Q: What surface does this minibinder cover on its target, the bacterial ribosomal protein S18 acetylase RimI?

The target sequence: MALAVNNTPGALELINESDADRSFLERLYASTRKEELAPVPWPDAQKAEFLRTQFEAQDLHYRSHYSDTLRQLIRIDGALAGRLYVQRREHELRIVDIALLPEYRGRGIGALLLGQVLEEARAASKAVRIHVEKNNPAYRLYQRLGFNKLEEKGVYDLLEWRESTPPT

The starting binder: MSFREKVIKKLKELRKDDYIEFVEDVEDEEELEKKIEKVKEETDPQDPEYYFMIQLKQIVKFLRK

Structure prediction before any mutation:
């Protein structure tokens, strides 16, 4: 039985990404690496340049090797808040990337978005899979939602959710 | 400081210690880039190891300035 989330954010929308969104995506990327880079003893300008090159490499990688992926932005009350990239495969939905700006974290939005992906997979009789870094702060959220570790690959774990609805 | 030592130092600073072993047996940047490209050629682009090789390549390029 699913319970309603009482502190739901404002109007949540998924919109298709366009080339005009590149500066937002770069800012979003930088925000996801900020804590990792905080203890690095580099000047701020060097950190910014490093993050720019890492974003550019990620963006090229996604465009080159995930072209069949629906790339969406997350809007909350009309403001860009994050991204959600999902590749729909024959037997699974693959979450390629999911990220929120810091001001939208810790408010249940990630769980709501993942719940929508899980419901789509449930309706299509598919699994949901994601590669997650072992030190990702959201790792516990995936576990609470019923994801289980399927395998390890270097610094990543492959996590999988499958519907476990009991018989009626 | 040797090329290998510089890369290992950056990997530790970035908390990417799992990849230090990959770097320990290379002598210079050219050798490391060849090793990275060999892994990329042998690995599915949607495998996270492929993506990590992309990240490592960018770290190496960043050290060149």
């Amino acid at each position: 039985m699913a319970l309603a989330v009482n502190n739901t954010p404002g109007a949540l929308e998924l919109i298709n990404e366009s080339d005009a969104d590149r500066s937002f995506l770069e800012r979003l990327y930088a925000s996801t690496r900020k804590e990792e880079l905080a203890p690095v003893p580099w000047p701020d300008a060097q950190k910014a340049e490093f993050l720019r090159t890492q974003f550019e490499a990620q963006d090229l990688h996604y465009r080159s090797h995930y072209s069949d992926t629906l790339r969406q932005l997350i809007r909350i009350d009309g403001a860009l808040a994050g991204r959600l990239y999902v590749q729909r495969r024959e037997h699974e939905l693959r979450i390629v990337d999911i990220a929120l700006l810091p001001e939208y974290r810790g408010r249940g939005i990630g769980a709501l978005l993942l719940g929508q992906v899980l419901e789509e997979a449930r309706a299509a009789s598919k699994a949901v899979r994601i590669h997650v870094e072992k030190n990702n702060p959201a790792y516990r959220l995936y576990q609470r939602l019923g994801f289980n570790k399927l395998e390890e690959k270097g610094v990543y774990d492959l996590l999988e959710w499958r519907e476990s609805t009991p018989p009626t | 400081m040797s090329f290998r030592e510089k890369v290992i130092k950056k990997l530790k600073e970035l908390r990417k210690d799992d990849y230090i072993e990959f770097v320990e047996d290379v002598e210079d940047e050219e050798e490391l880039e060849k090793k990275i490209e060999k892994v990329k050629e042998e690995t599915d682009p949607q495998d996270p190891e492929y993506y990590f090789m992309i990240q490592l390549k960018q770290i190496v390029k960043f050290l060149r300035k």

A: It lies along a helical stretch of the target, from the loop carrying W42 past F50 to H61 and H65, and reaches strands bearing H131, K153 and Y156. Every structure and outcome here is a computed prediction, with nothing measured in the laboratory.

Q: The first trial swaps L to K at position 14 and D to L at position 18. What happens?

A: Computed binding drops sharply. In the start, L14 in the first helix rests against the target's W42 and F50, and D18 in the second touches its V155. The variant cannot be placed reliably, though a charge may suit those aromatic rings poorly. The start remains the parent, the best design so far.

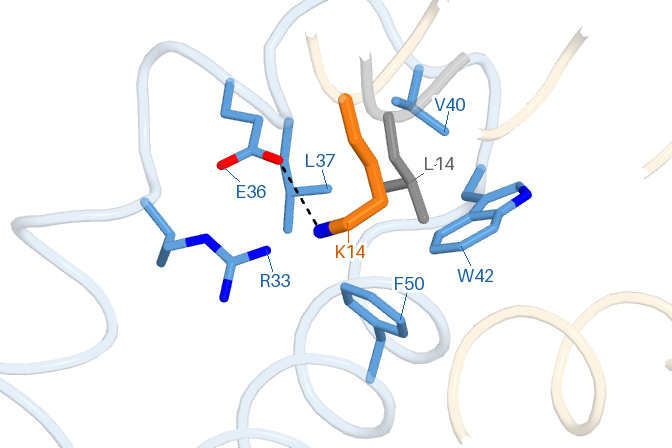
L to K at position 14 near the target's W42 and F50, with the old side chain gray, the new one orange and target residues blue. The close-ups each come from a single predicted structure, whose polar contacts are dashed; some don't hold up in repeat predictions, and the text doesn't count them.

Q: What about P to M at position 48 and I to L at position 54?

A: The modelled interaction gets much weaker. Both sit in the fourth helix, P48 against the target's H131, K153 and Y156, and I54 against its H61. Proline's compact, rigid ring may matter, but the new pose is too uncertain to tell.

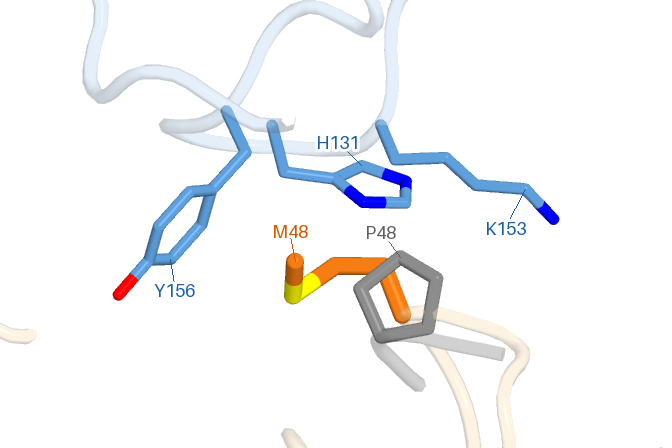
P to M at position 48, beside the target's H131, K153 and Y156.

Q: And K to N at position 10, P to S at position 48 and F to I at position 62?

A: This trial comes out far behind in the prediction, without a dependable pose. Besides replacing the proline, it shortens K10, which leans on the target's W42, and removes the ring of F62, which nestles among the target's W42, Q46, E49 and F50.

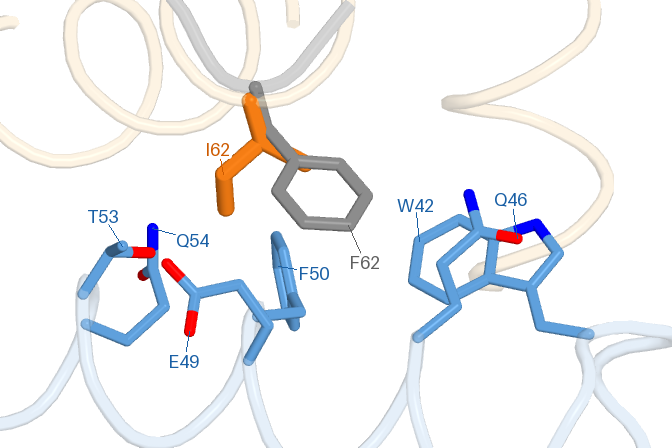
F to I at position 62, laid onto the parent's pose, near the target's W42, Q46, E49 and F50.

Q: How do Y to L at position 51, Q to E at position 55 and F to L at position 62 fare?

A: These fourth-helix swaps are predicted to be harmful. L51 keeps the target's H61 but loses its Q58, and L62 holds only its F50. E55 gains a salt bridge to the target's R33, apparently too little to offset the lost rings.

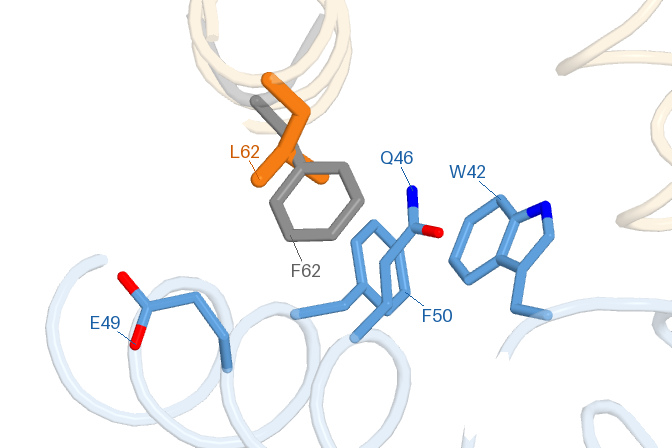
F to L at position 62, with the target's W42, Q46, E49 and F50.

Q: What comes of F to E at position 52 and K to R at position 65?

A: Computed binding goes up, and this becomes the parent. Neither old residue touches the target consistently. Now E52 in the fourth helix lies against the target's Y156, and the terminal R65 forms a salt bridge with its E49, despite the like charge of its R52 nearby. Either could contribute.

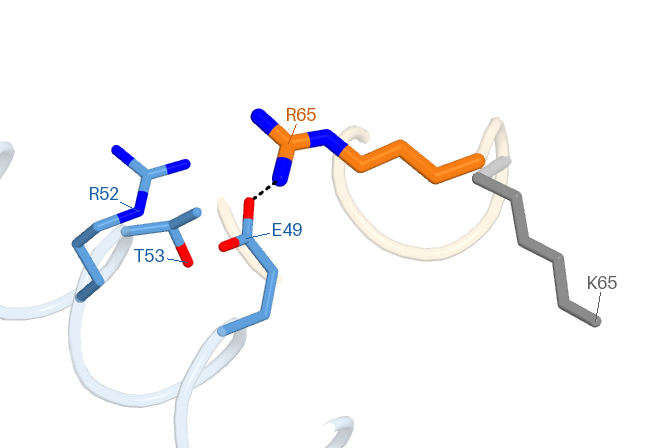
K to R at position 65, near the target's E49 and R52.

Q: And I to G at position 54 with F to L at position 62?

A: The pair is expected to reduce affinity greatly. Glycine gives up the contact with the target's H61 and may loosen the helix. L62 still reaches the target's W42 and F50, but not its Q46 or E49.

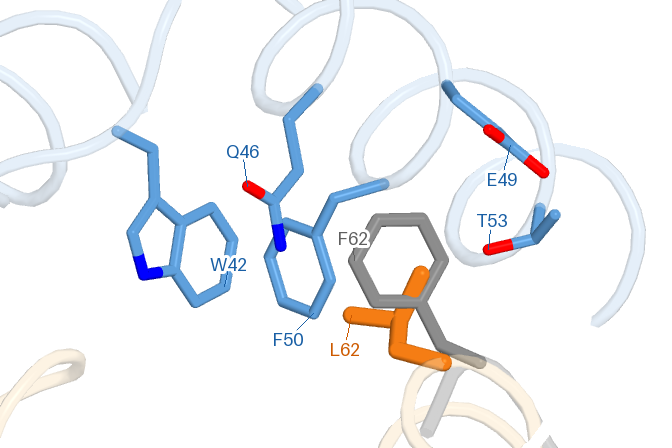
F to L at position 62, among the target's W42, Q46, E49 and F50.

Q: What about P to K at position 48 and I to Y at position 59?

A: The modelled interaction gets weaker. K48 still meets the target's H131 and Y156, while Y59, in the fourth helix, keeps the target's F50 and adds its Q54. The contacts leave the decline unexplained.

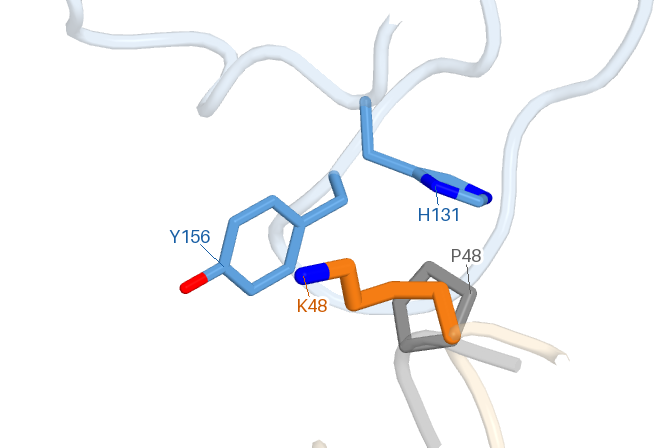
P to K at position 48, beside the target's H131 and Y156.

Q: Next is L to F at position 14, Y to R at position 50 and F to L at position 62. The result?

A: Computed binding falls steeply, and the placement becomes uncertain. The parent's Y50 lies against the target's H61 and H65, while L14 and F62 share its W42 and F50. Disturbing both aromatic patches together may be too much.

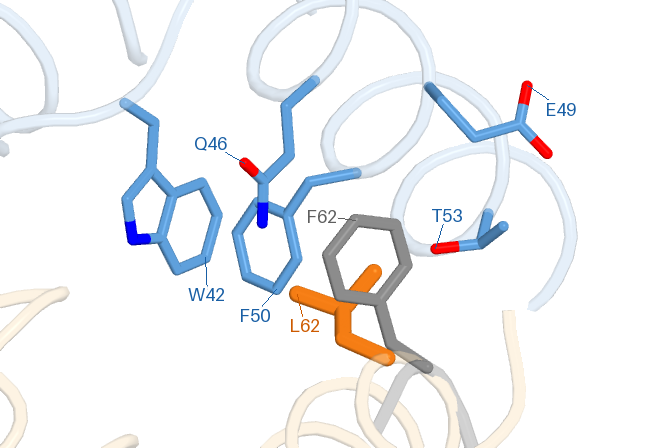
F to L at position 62, laid onto the parent's pose, near the target's W42 and F50.

Q: And E to Q at position 52 with R to K at position 65?

A: These are predicted to be harmless, with no clear gain, so the parent stays. Q52 still touches the target's Y156, and K65 here bridges to its E49. Neither an acid at 52 nor arginine specifically at 65 seems necessary.

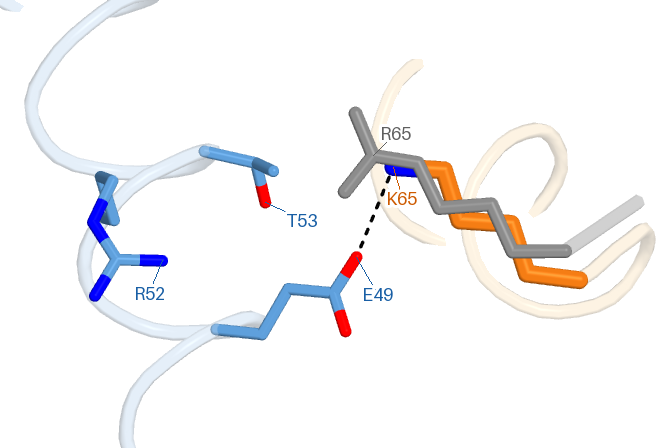
R to K at position 65, near the target's E49 and R52.

Q: What do E to K at position 13, D to E at position 47 and P to F at position 48 do?

A: The variant lands far behind in the prediction. K13, in the first helix, loses glutamate's hydrogen bond to the target's W42 and its contact with P41, and the binder's Y50 slips off the target's H65. Yet E47, in the loop, keeps the salt bridge to the target's K153 and adds its R89 and R94, while F48 gains its Y66. Extra contacts need not mean a better design.

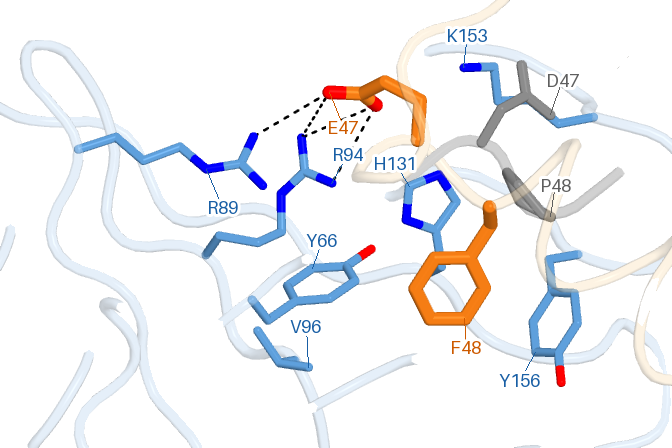
P to F at position 48 and D to E at position 47, with the target's Y66, R89, R94, H131, K153 and Y156.

Q: How about K to E at position 9 and Q to L at position 46?

A: They are expected to reduce affinity severely. Position 9 makes no lasting contact either way. The binder's loop residue Q46 hydrogen bonds to the target's H65 backbone, Y66 and R89, whereas leucine merely rests on Y66. Losing that polar network is the likelier cause.

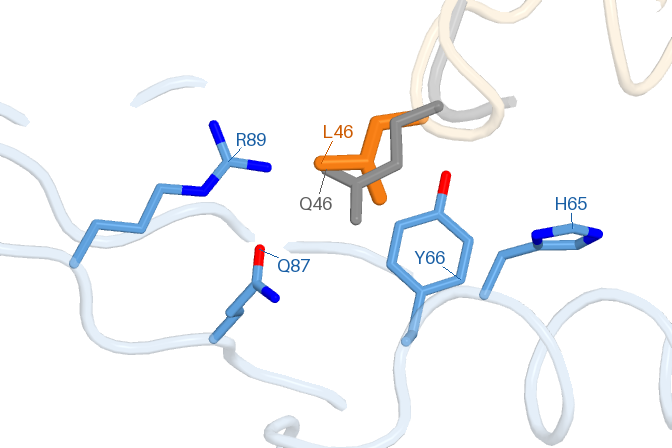
Q to L at position 46, beside the target's H65, Y66 and R89.

Q: And R to L at position 15, K to Y at position 16 and R to N at position 65?

A: Computed binding goes down. In the loop after the first helix, L15 only grazes the target's P39, where arginine rested, and Y16 trades a salt bridge with the target's E36 for hydrogen bonds to its R33 and E36. N65 loses the target's E49. Charge pairing probably serves these acids better.

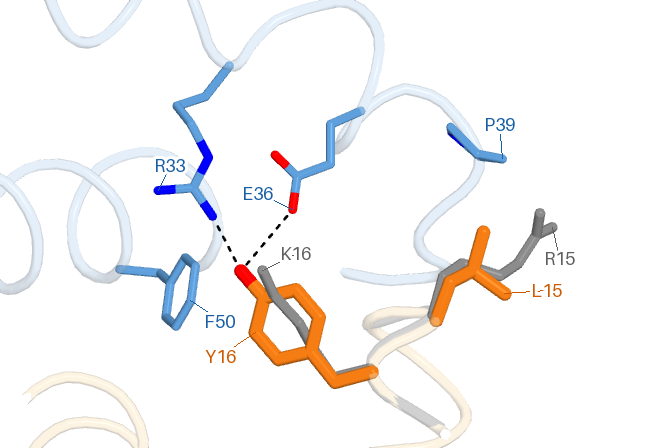
K to Y at position 16 and R to L at position 15, near the target's R33, E36 and P39.

Q: What follows from K to P at position 16, Q to L at position 46 and F to S at position 62?

A: The modelled interaction is far weaker, with no trustworthy pose. The swaps remove the charge facing the target's E36, the amide bonding to its R89 and the ring against its F50, so blame cannot be apportioned.

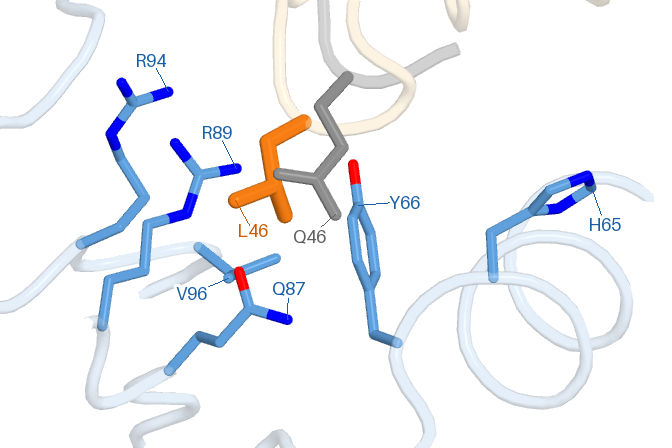
Q to L at position 46, near the target's H65, Y66 and R89.

Q: And E to Y at position 13, P to T at position 45 and P to M at position 48?

A: This is predicted to be very harmful, and the binder's position is unclear. In the parent, E13 bonds to the target's W42 and P45 rests on its H65. The two prolines may brace the loop that presents the binder's Q46.

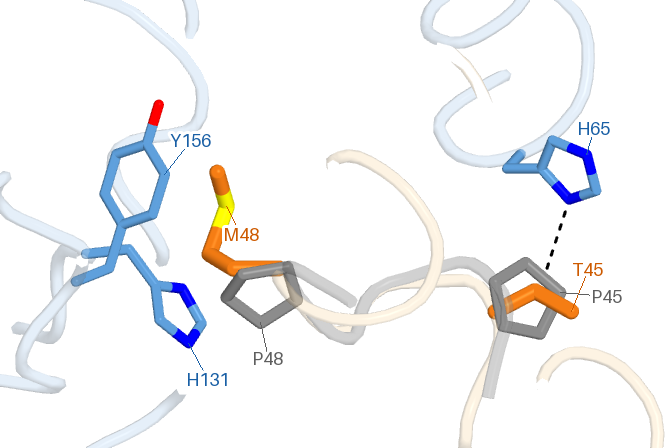
P to M at position 48 and P to T at position 45, with the target's H65, H131 and Y156.

Q: What about K to L at position 10 and D to H at position 18?

A: The pair is expected to enhance affinity and is carried forward. L10 still meets the target's W42, and H18 its V155. The partners are unchanged, but these nonpolar groups may prefer less charged neighbors.

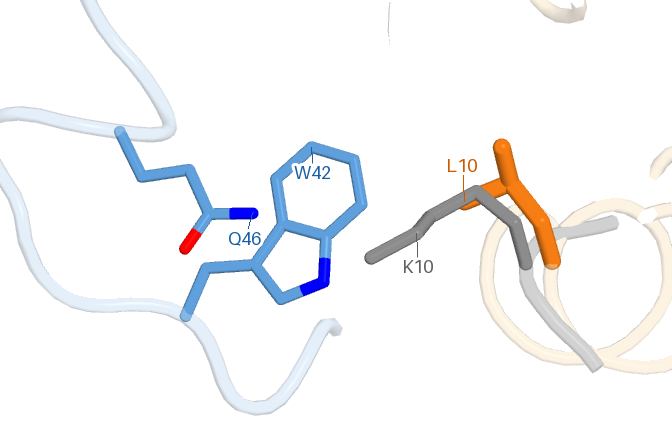
K to L at position 10, beside the target's W42 and Q46.

Q: And L to A at position 10 with L to A at position 14?

A: The variant comes out behind in the prediction. A10 loses the target's W42, and A14 keeps W42 but loses F50. Methyl groups seem too small to cover this patch.

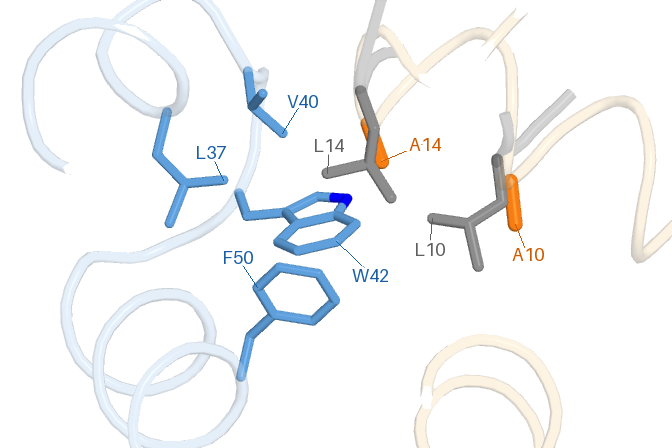
L to A at positions 10 and 14, near the target's W42 and F50.

Q: How do E to L at position 13, L to A at position 32 and I to V at position 54 fare?

A: The modelled interaction gets stronger, making this the parent. L13 exchanges the hydrogen bond to the target's W42 for nonpolar contact with its V40, which L10 now also reaches. L14 moves from the target's W42 and F50 to its E36, and V54 meets its A57 rather than H61. Position 32, in the third helix, stays off the interface. A snugger fit around V40 is plausible, though no swap is isolated.

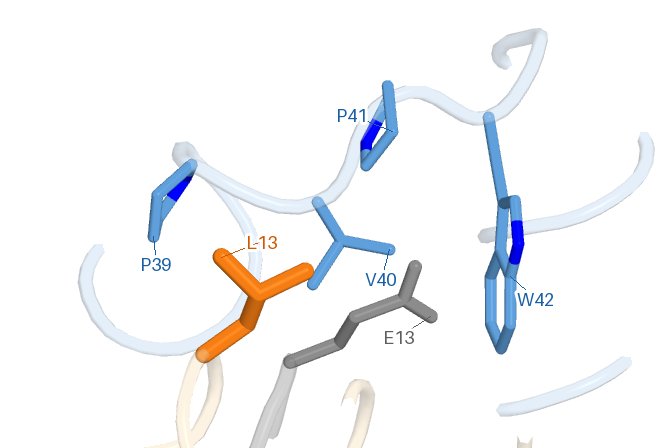
E to L at position 13, beside the target's V40, P41 and W42.

Q: And L to Y at position 10 with L to K at position 63?

A: Computed binding declines. Y10 keeps the target's W42 but loses its V40, and K63 gives up a faint touch on W42. The binder's R65 also loses its bridge to the target's E49. The bulkier ring may shift the fit.

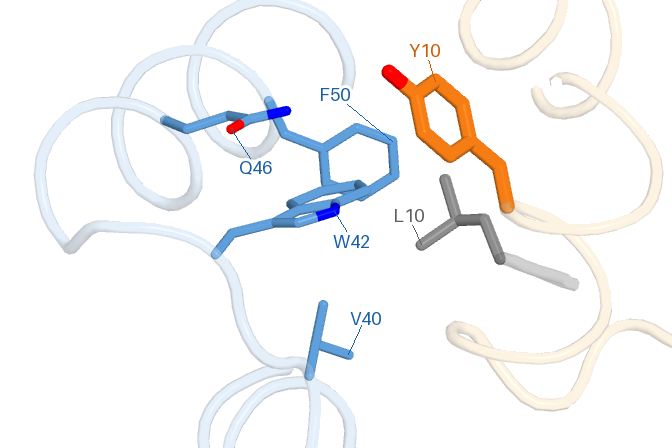
L to Y at position 10, near the target's V40 and W42.

Q: Which design is best overall?

A: The one with L10, L13, H18, A32, E52, V54 and R65, which comes out far ahead of the start in the prediction, with a confidently modelled interface.

Its sequence: MSFREKVIKLLKLLRKDHYIEFVEDVEDEEEAEKKIEKVKEETDPQDPEYYEMVQLKQIVKFLRR

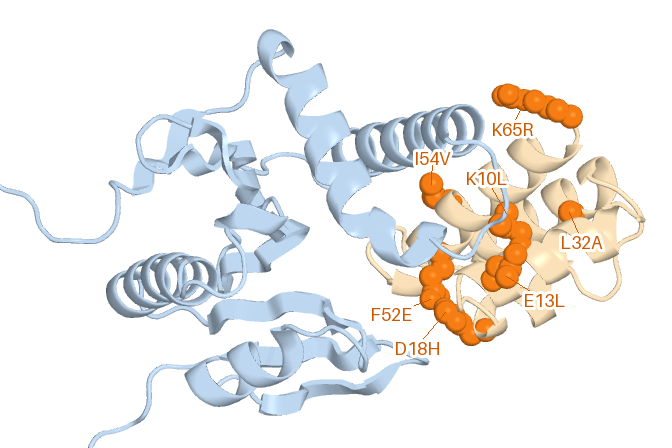
The final complex, with the target pale blue, the binder pale orange and side chains that differ from the start as orange spheres.

Q: What does this target want from a binder?

A: The predictions favor leucines at binder positions 10 and 13 over the target's V40 and W42, with L14 retained and the aromatic F62 against the target's W42 and F50. They favor the binder's Q46 hydrogen bonding around the target's H65, Y66 and R89, flanked by P45 and P48, and tyrosines at 50 and 51 along the target's H61 and H65. Binder charges at 16, 47 and 65 should oppose the target's E36, K153 and E49.

The swaps to avoid are those replacing F62, Q46 or P48, or shrinking 10, 14 or 54 to alanine or glycine. Every variant containing one is predicted to bind less well, though each carries other swaps too.